Biochemist: The starting design is a 68-residue minibinder: SKDLAKEILDIYSYLKKEGVDISLDTLFKVQNEYKDEIEKKILSTGDVKKDAAELKKLYEEYKKKKAQ

Its target is the bacterial UPF0102 protein E4H15_07600: MADARSTGGPSRSANREKGTKGEDLAVACLKKEGYRIIERNYRCRYGEVDIIAMDKKDAVFVEVKGRKSDTFGSPEQAIGPAKQKKISKVALHYLQEEGLGDHNARFDVVAIRFIPQGTRIQLIRNAFDLSV

This is the structural model for those sequences.
Amino acid sequence: MADARSTGGPSRSANREKGTKGEDLAVACLKKEGYRIIERNYRCRYGEVDIIAMDKKDAVFVEVKGRKSDTFGSPEQAIGPAKQKKISKVALHYLQEEGLGDHNARFDVVAIRFIPQGTRIQLIRNAFDLSV
Amino acid sequence: SKDLAKEILDIYSYLKKEGVDISLDTLFKVQNEYKDEIEKKILSTGDVKKDAAELKKLYEEYKKKKAQ
Repeated sequence: MADARSTGGPSRSANREKGTKGEDLAVACLKKEGYRIIERNYRCRYGEVDIIAMDKKDAVFVEVKGRKSDTFGSPEQAIGPAKQKKISKVALHYLQEEGLGDHNARFDVVAIRFIPQGTRIQLIRNAFDLSV
Repeated sequence: SKDLAKEILDIYSYLKKEGVDISLDTLFKVQNEYKDEIEKKILSTGDVKKDAAELKKLYEEYKKKKAQ
């Protein structure tokens, strides 16, 4: 039972800390850009979204992508079609449940790269369109 | 991508208001089954009442197809 403290705990804890640091950085970036943060780590029956924010009249559903990158010119910051569909359904569900159906939905990505020169943060507005 | 989520939810809300028994789960299944028709006929008009009527037709067709 003491081994249930998980042999993989240290490795998993380090990955979770980096994920949390990435989300904290994304929130700071979004606030600096004038977004109002509404939710973090929102989950429903259709999936999850990392951050929900308001940017003026838009309800913005934000995915945070963190990556250690040793390679140049990576386009992997794009969200694949299956994930876009899940996030889109989460967005519709959220807007319906919260009575925010009068708001436009927008889908942003915050890409964070942890490189030796420092942390690089890129906000990609309108990263993809609603896709259900 | 102008206000597509709002348009979809307006149509959905109209259907619910008119007494159509459709959930978001079923709406997503209907959209998947009739994606091209919905994008071509429904989401391009901007008329919620007309769009809801067309979506209702597709929902009824979906139910018949599923019952087979």

How does the binder sit?

Structural biologist: Its first helix lies against target Leu92, Leu95, Gln96, Asp102 and Leu130, while its second meets target Arg45, Tyr46, Lys89, Leu92 and His93. Every structure and outcome here is computed rather than measured.

Biochemist: Binder Leu9 rests on target Leu92 and Leu95. Verdict on Leu9 to Trp?

Structural biologist: Predicted to be very detrimental. No reliable pose emerges; the indole is probably too bulky for this hydrophobic patch.

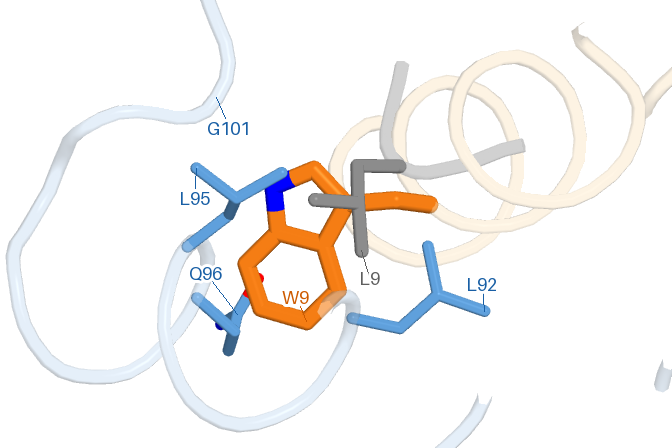
Leu9 to Trp overlaid on the earlier pose, with the old side chain gray, the new orange, and target residues, including Leu92 and Leu95, blue. In every panel, a dashed line is a polar contact in that particular model; the text follows the consensus of the predictions, so the two can differ.

Biochemist: Binder Lys6 lies against target Asp102. What would you expect Lys6 to Tyr to do to binding?

Structural biologist: Probably weaken it greatly. The binder's placement becomes uncertain, perhaps because a positive charge beside the aspartate is lost.

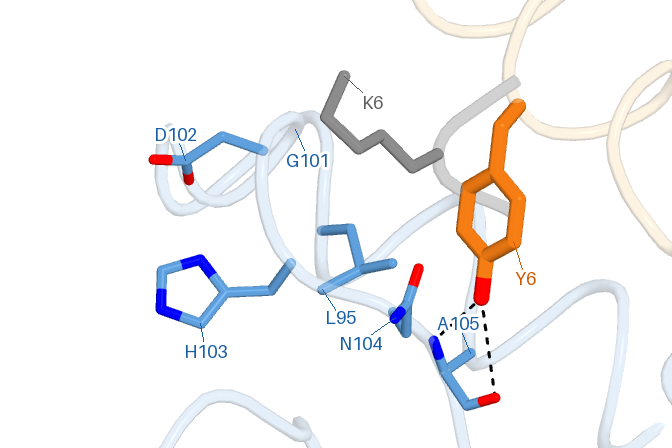
Lys6 to Tyr, with target Asp102 and His103.

Biochemist: Binder Phe28 contacts target Tyr46, Lys89 and Leu92. Is the Phe28 to Tyr variant going to bind worse?

Structural biologist: Yes, far worse in the prediction, with no dependable pose. The added hydroxyl may be hard to bury.

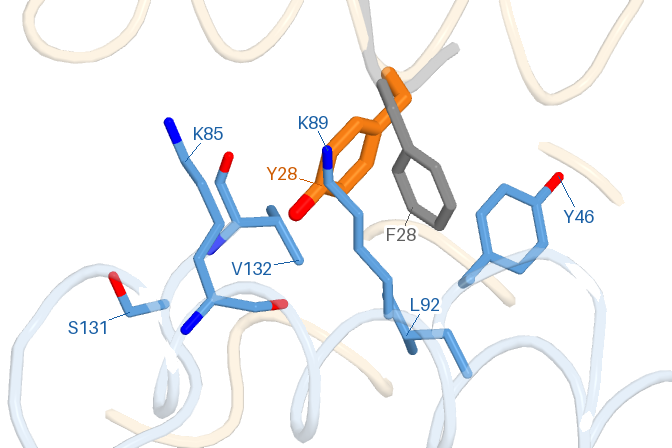
Phe28 to Tyr on the earlier pose, with target Tyr46, Lys89 and Leu92.

Biochemist: At that same site, how would Phe28 to Glu change the interaction?

Structural biologist: It is predicted to weaken it sharply. Glu28 forms salt bridges with target Lys85 and Lys89 but leaves Tyr46 and Leu92. The binder shifts, gaining contacts through its Lys16 and Leu24 while losing those of Asp3, Leu4 and Lys6. Charge pairing apparently cannot replace the ring's packing.

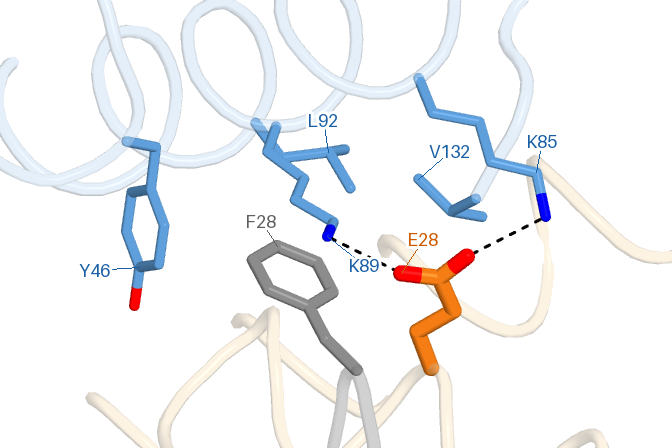
Phe28 to Glu, with target Lys85 and Lys89.

Biochemist: Binder Asp25 forms a salt bridge with target Arg45 and hydrogen bonds with Tyr46. Does Asp25 to Lys, together with Leu9 to Phe at the leucine patch, strengthen the hold?

Structural biologist: No, modelled binding gets much weaker, and the pose is unresolved. Repulsion from target Arg45 or crowding by the ring could be responsible.

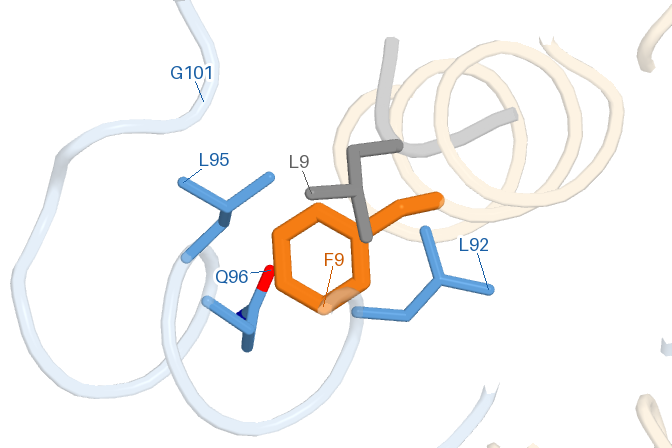
Leu9 to Phe on the earlier pose, with target Leu92 and Leu95.

Biochemist: Do Lys6 to Asn and Asp25 to Trp, replacing the partners of target Asp102 and Arg45, compromise binding relative to the incumbent?

Structural biologist: Yes, severely, by prediction. No convincing pose remains. Both remove complementary charges, but their effects cannot be separated.

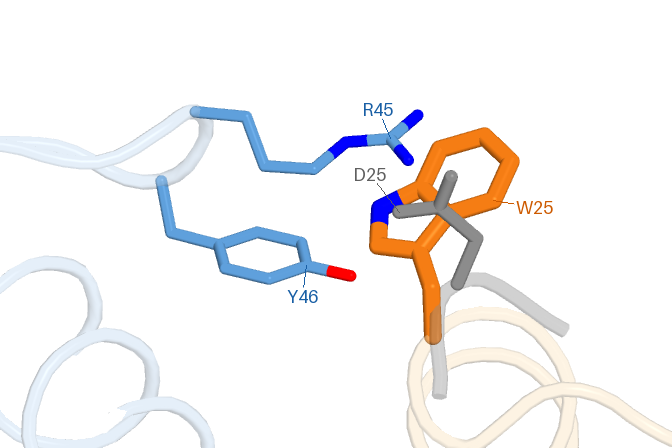
Asp25 to Trp on the earlier pose, with target Arg45 and Tyr46.

Biochemist: Back to the ring against target Tyr46 and Leu92. Verdict on Phe28 to Gln?

Structural biologist: Computed as highly detrimental, without a settled pose. A polar amide probably replaces that nonpolar surface poorly.

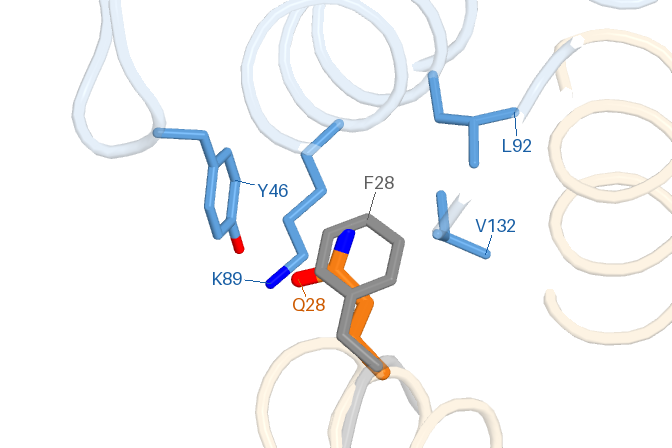
Phe28 to Gln on the earlier pose, with target Tyr46 and Leu92.

Biochemist: What would you expect from Lys6 to Leu, beside target Asp102?

Structural biologist: Much weaker predicted binding. Placement is again uncertain; like tyrosine, leucine lacks the charge that seems to suit this spot.

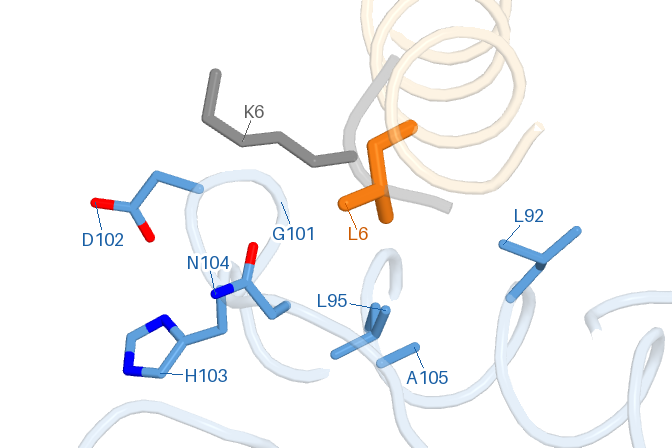
Lys6 to Leu, with target Leu95 and Asp102.

Biochemist: Binder Asp25 and Phe28 both touch target Tyr46. Will Asp25 to Leu with Phe28 to Ile bind worse?

Structural biologist: Yes, far worse, as modelled. There is no trustworthy pose, and lost polar bonds, lost ring packing or both could explain it.

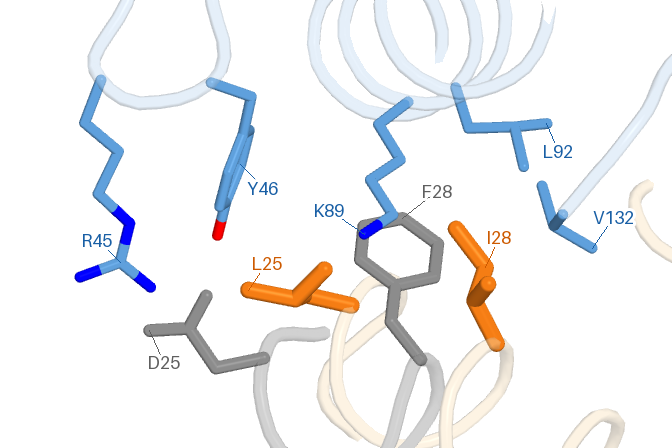
Asp25 to Leu and Phe28 to Ile, with target Arg45, Tyr46 and Leu92.

Biochemist: How would Phe28 to Arg, next to target Lys89, change the interaction?

Structural biologist: It is expected to weaken it greatly. The binder finds no clear placement, plausibly because a positive charge suits neither target Lys89 nor Leu92.

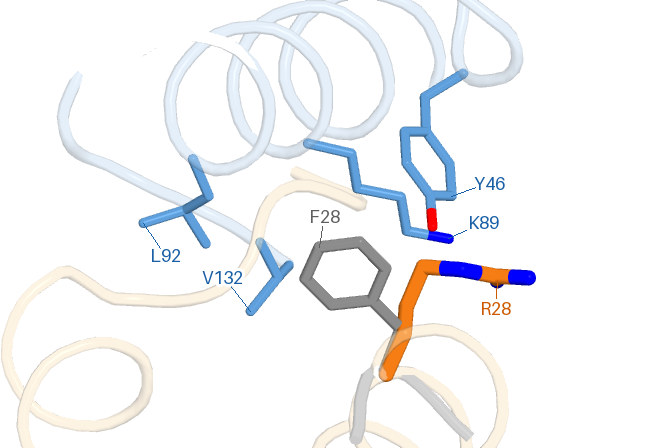
Phe28 to Arg on the earlier pose, with target Lys89 and Leu92.

Biochemist: Binder Leu4 leans on target Leu130. Does Leu4 to Phe strengthen the hold?

Structural biologist: No, predicted binding gets weaker. The ring only grazes that leucine, suggesting a poorer fit despite its size.

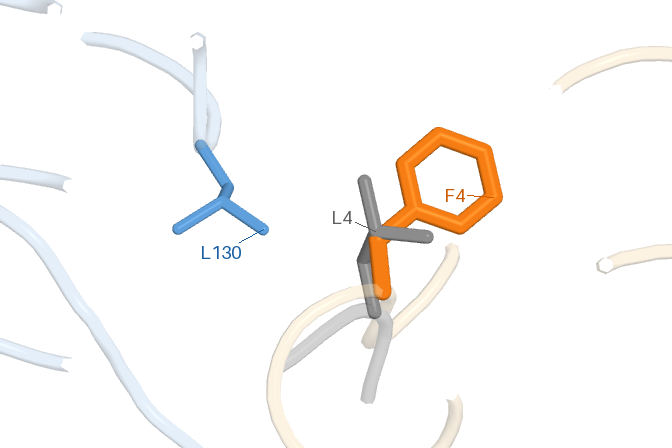
Leu4 to Phe, with target Leu130.

Biochemist: Binder Asp3, in a loop, touches target Asn104. Does Asp3 to Asn compromise binding?

Structural biologist: No, it is a predicted improvement and becomes the incumbent. Asn3 keeps that contact and adds a hydrogen bond there, which may explain the gain, since an amide can both donate and accept. Meanwhile, binder Asp25 loses its salt bridge to target Arg45.

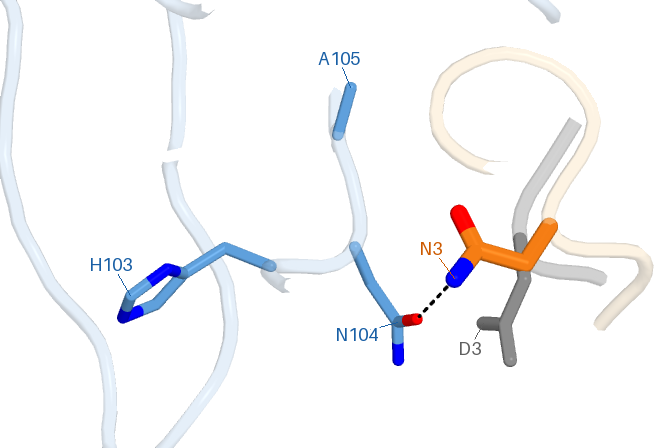
Asp3 to Asn, with target Asn104 and Ala105.

Biochemist: Binder Tyr12 lies against target Gln96. Verdict on Tyr12 to Phe?

Structural biologist: Detrimental, as computed. Phe12 hardly reaches the glutamine, so the hydroxyl may help engage that polar side chain. Gains elsewhere, including binder Asp25's restored salt bridge, do not compensate.

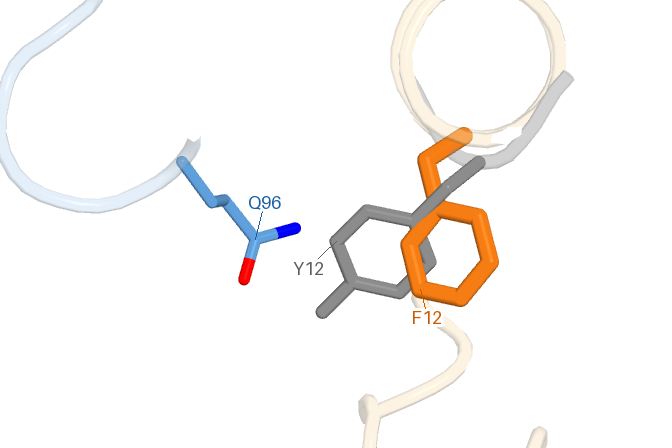
Tyr12 to Phe, with target Gln96.

Biochemist: Binder Phe28 still meets target Tyr46, Lys89 and Leu92. What would you expect from Phe28 to Ile alone?

Structural biologist: Much weaker predicted binding. Ile28 keeps only the lysine contact, binder Leu24 leaves target His93, and binder Asp25 loses its backbone hydrogen bond to target Tyr46. Hydrophobicity seems insufficient without the ring's shape and reach.

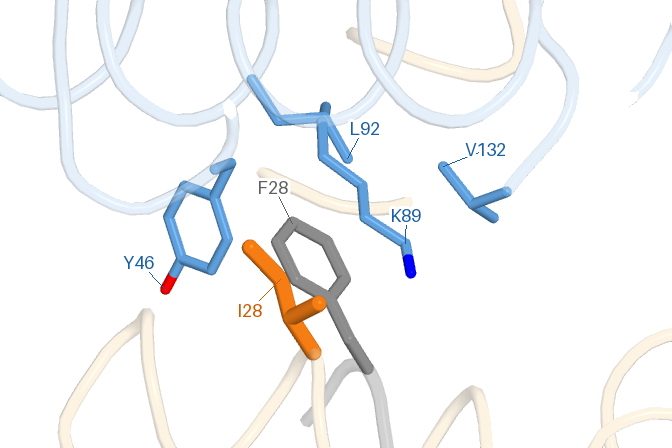
Phe28 to Ile, with target Tyr46, Lys89 and Leu92.

Biochemist: Will Leu9 to Arg, against target Leu92 and Leu95, bind worse?

Structural biologist: Yes, far worse by prediction, with no reliable pose. Burying a charge among leucines is probably costly.

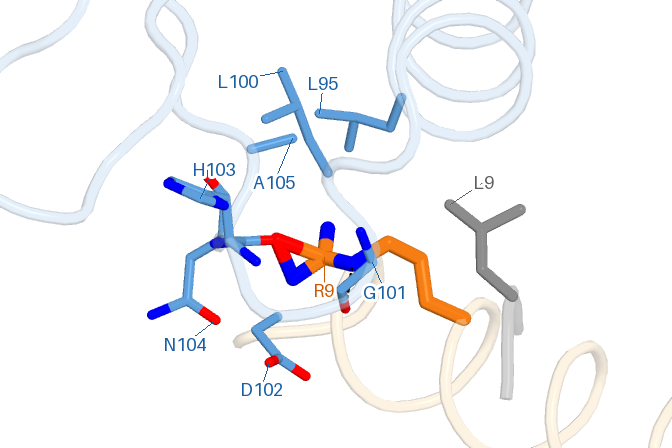
Leu9 to Arg, with target Leu95, Gly101 and Asp102.

Biochemist: Binder Ala5 touches target Leu130, while binder Val48 has no lasting target contact. How would Ala5 to Phe with Val48 to Ile change the interaction?

Structural biologist: They are predicted to weaken it. Yet Phe5 reaches target Leu92, Leu95, Ala105, Phe107 and Leu130, and binder Phe28 gains target Val132. The contacts do not explain this round, and neither substitution is isolated.

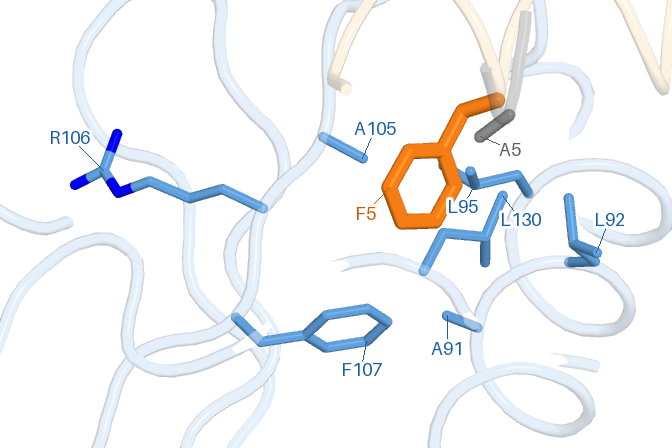
Ala5 to Phe, with target Leu92, Phe107 and Leu130.

Biochemist: Does Ala5 to Ser, at that same contact with target Leu130, strengthen the hold?

Structural biologist: No, computed binding gets much weaker, and the pose is uncertain. A hydroxyl may lack partners in these nonpolar surroundings.

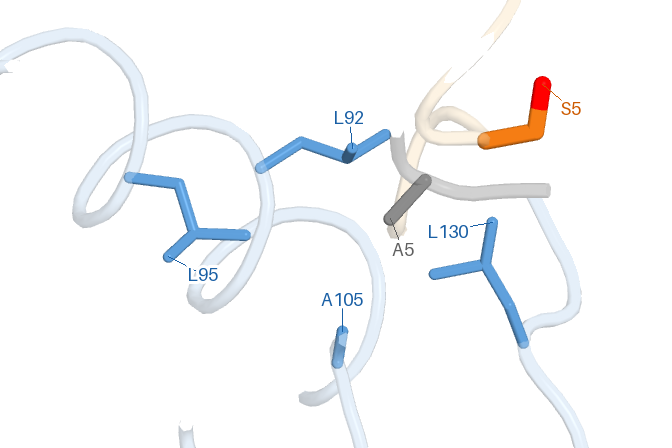
Ala5 to Ser on the earlier pose, with target Leu95 and Leu130.

Biochemist: Binder Gln31 rests on target Val132. Does Gln31 to Met compromise binding relative to the incumbent?

Structural biologist: No, it is a predicted improvement, carried forward with Asn3. Met31 keeps the contact, and binder Phe28 now touches the same valine. A nonpolar thioether probably suits it better than an amide.

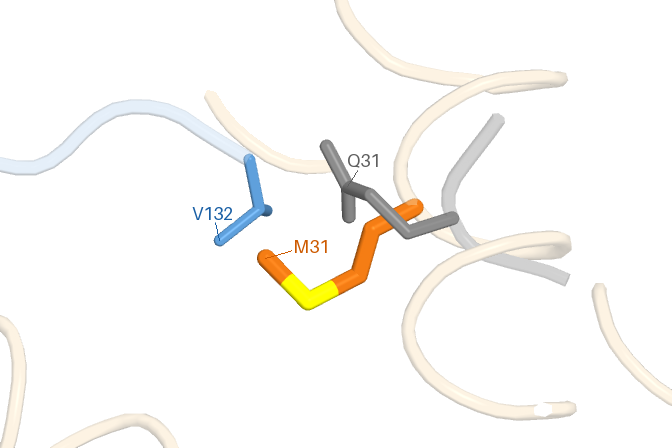
Gln31 to Met, with target Val132.

Biochemist: Binder Asp10 sits near the like-charged target Asp102, and binder Asn32 just brushes target Lys85. Verdict on Asp10 to Ala with Asn32 to Glu?

Structural biologist: Beneficial in the prediction, and both are kept. Neither new residue steadily touches the target, but binder Lys6 gains a hydrogen bond to target Asp102's backbone, and binder Leu9 reaches target Gly101. Relieved repulsion is plausible, though neither substitution can be credited alone.

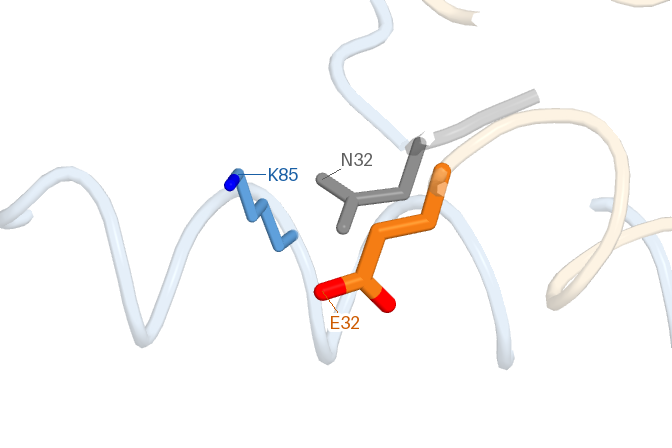
Asn32 to Glu, with target Lys85.

Biochemist: Which design is best overall?

Structural biologist: The one carrying Asn3, Ala10, Met31 and Glu32, predicted to bind far better than the start, with a confidently modelled interface: SKNLAKEILAIYSYLKKEGVDISLDTLFKVMEEYKDEIEKKILSTGDVKKDAAELKKLYEEYKKKKAQ

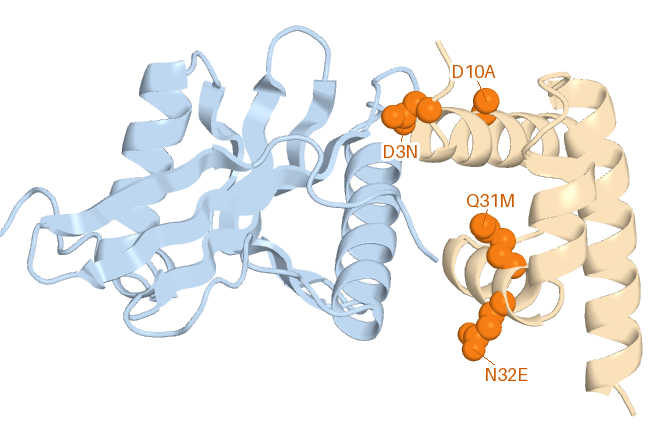
The final complex, with the target pale blue, the binder pale orange and the substituted side chains as orange spheres.

Biochemist: What does this target want from a binder?

Structural biologist: The predictions favor a closely fitted nonpolar core: binder Phe28 against target Tyr46, Lys89 and Leu92, binder Leu9 against target Leu92, Leu95 and Gly101, and binder Leu4 and Met31 against target Leu130 and Val132, respectively. Binder Leu24 adds packing against target His93.

Around that core they favor polar partners. Binder Asn3 touches target Asn104 and, in the final model, hydrogen-bonds to Ala105's backbone. Binder Lys6 meets target Asp102, binder Tyr12 meets target Gln96, and binder Asp25 bonds to target Tyr46 and again pairs with Arg45, although it is only ever varied alongside other positions.

They disfavor every replacement tried for binder Phe28, aromatic bulk at positions 4 and 9, arginine at 9, serine in place of Ala5, and losing Lys6's charge or Tyr12's hydroxyl. More tentatively, they favor keeping acidic side chains away from target Asp102.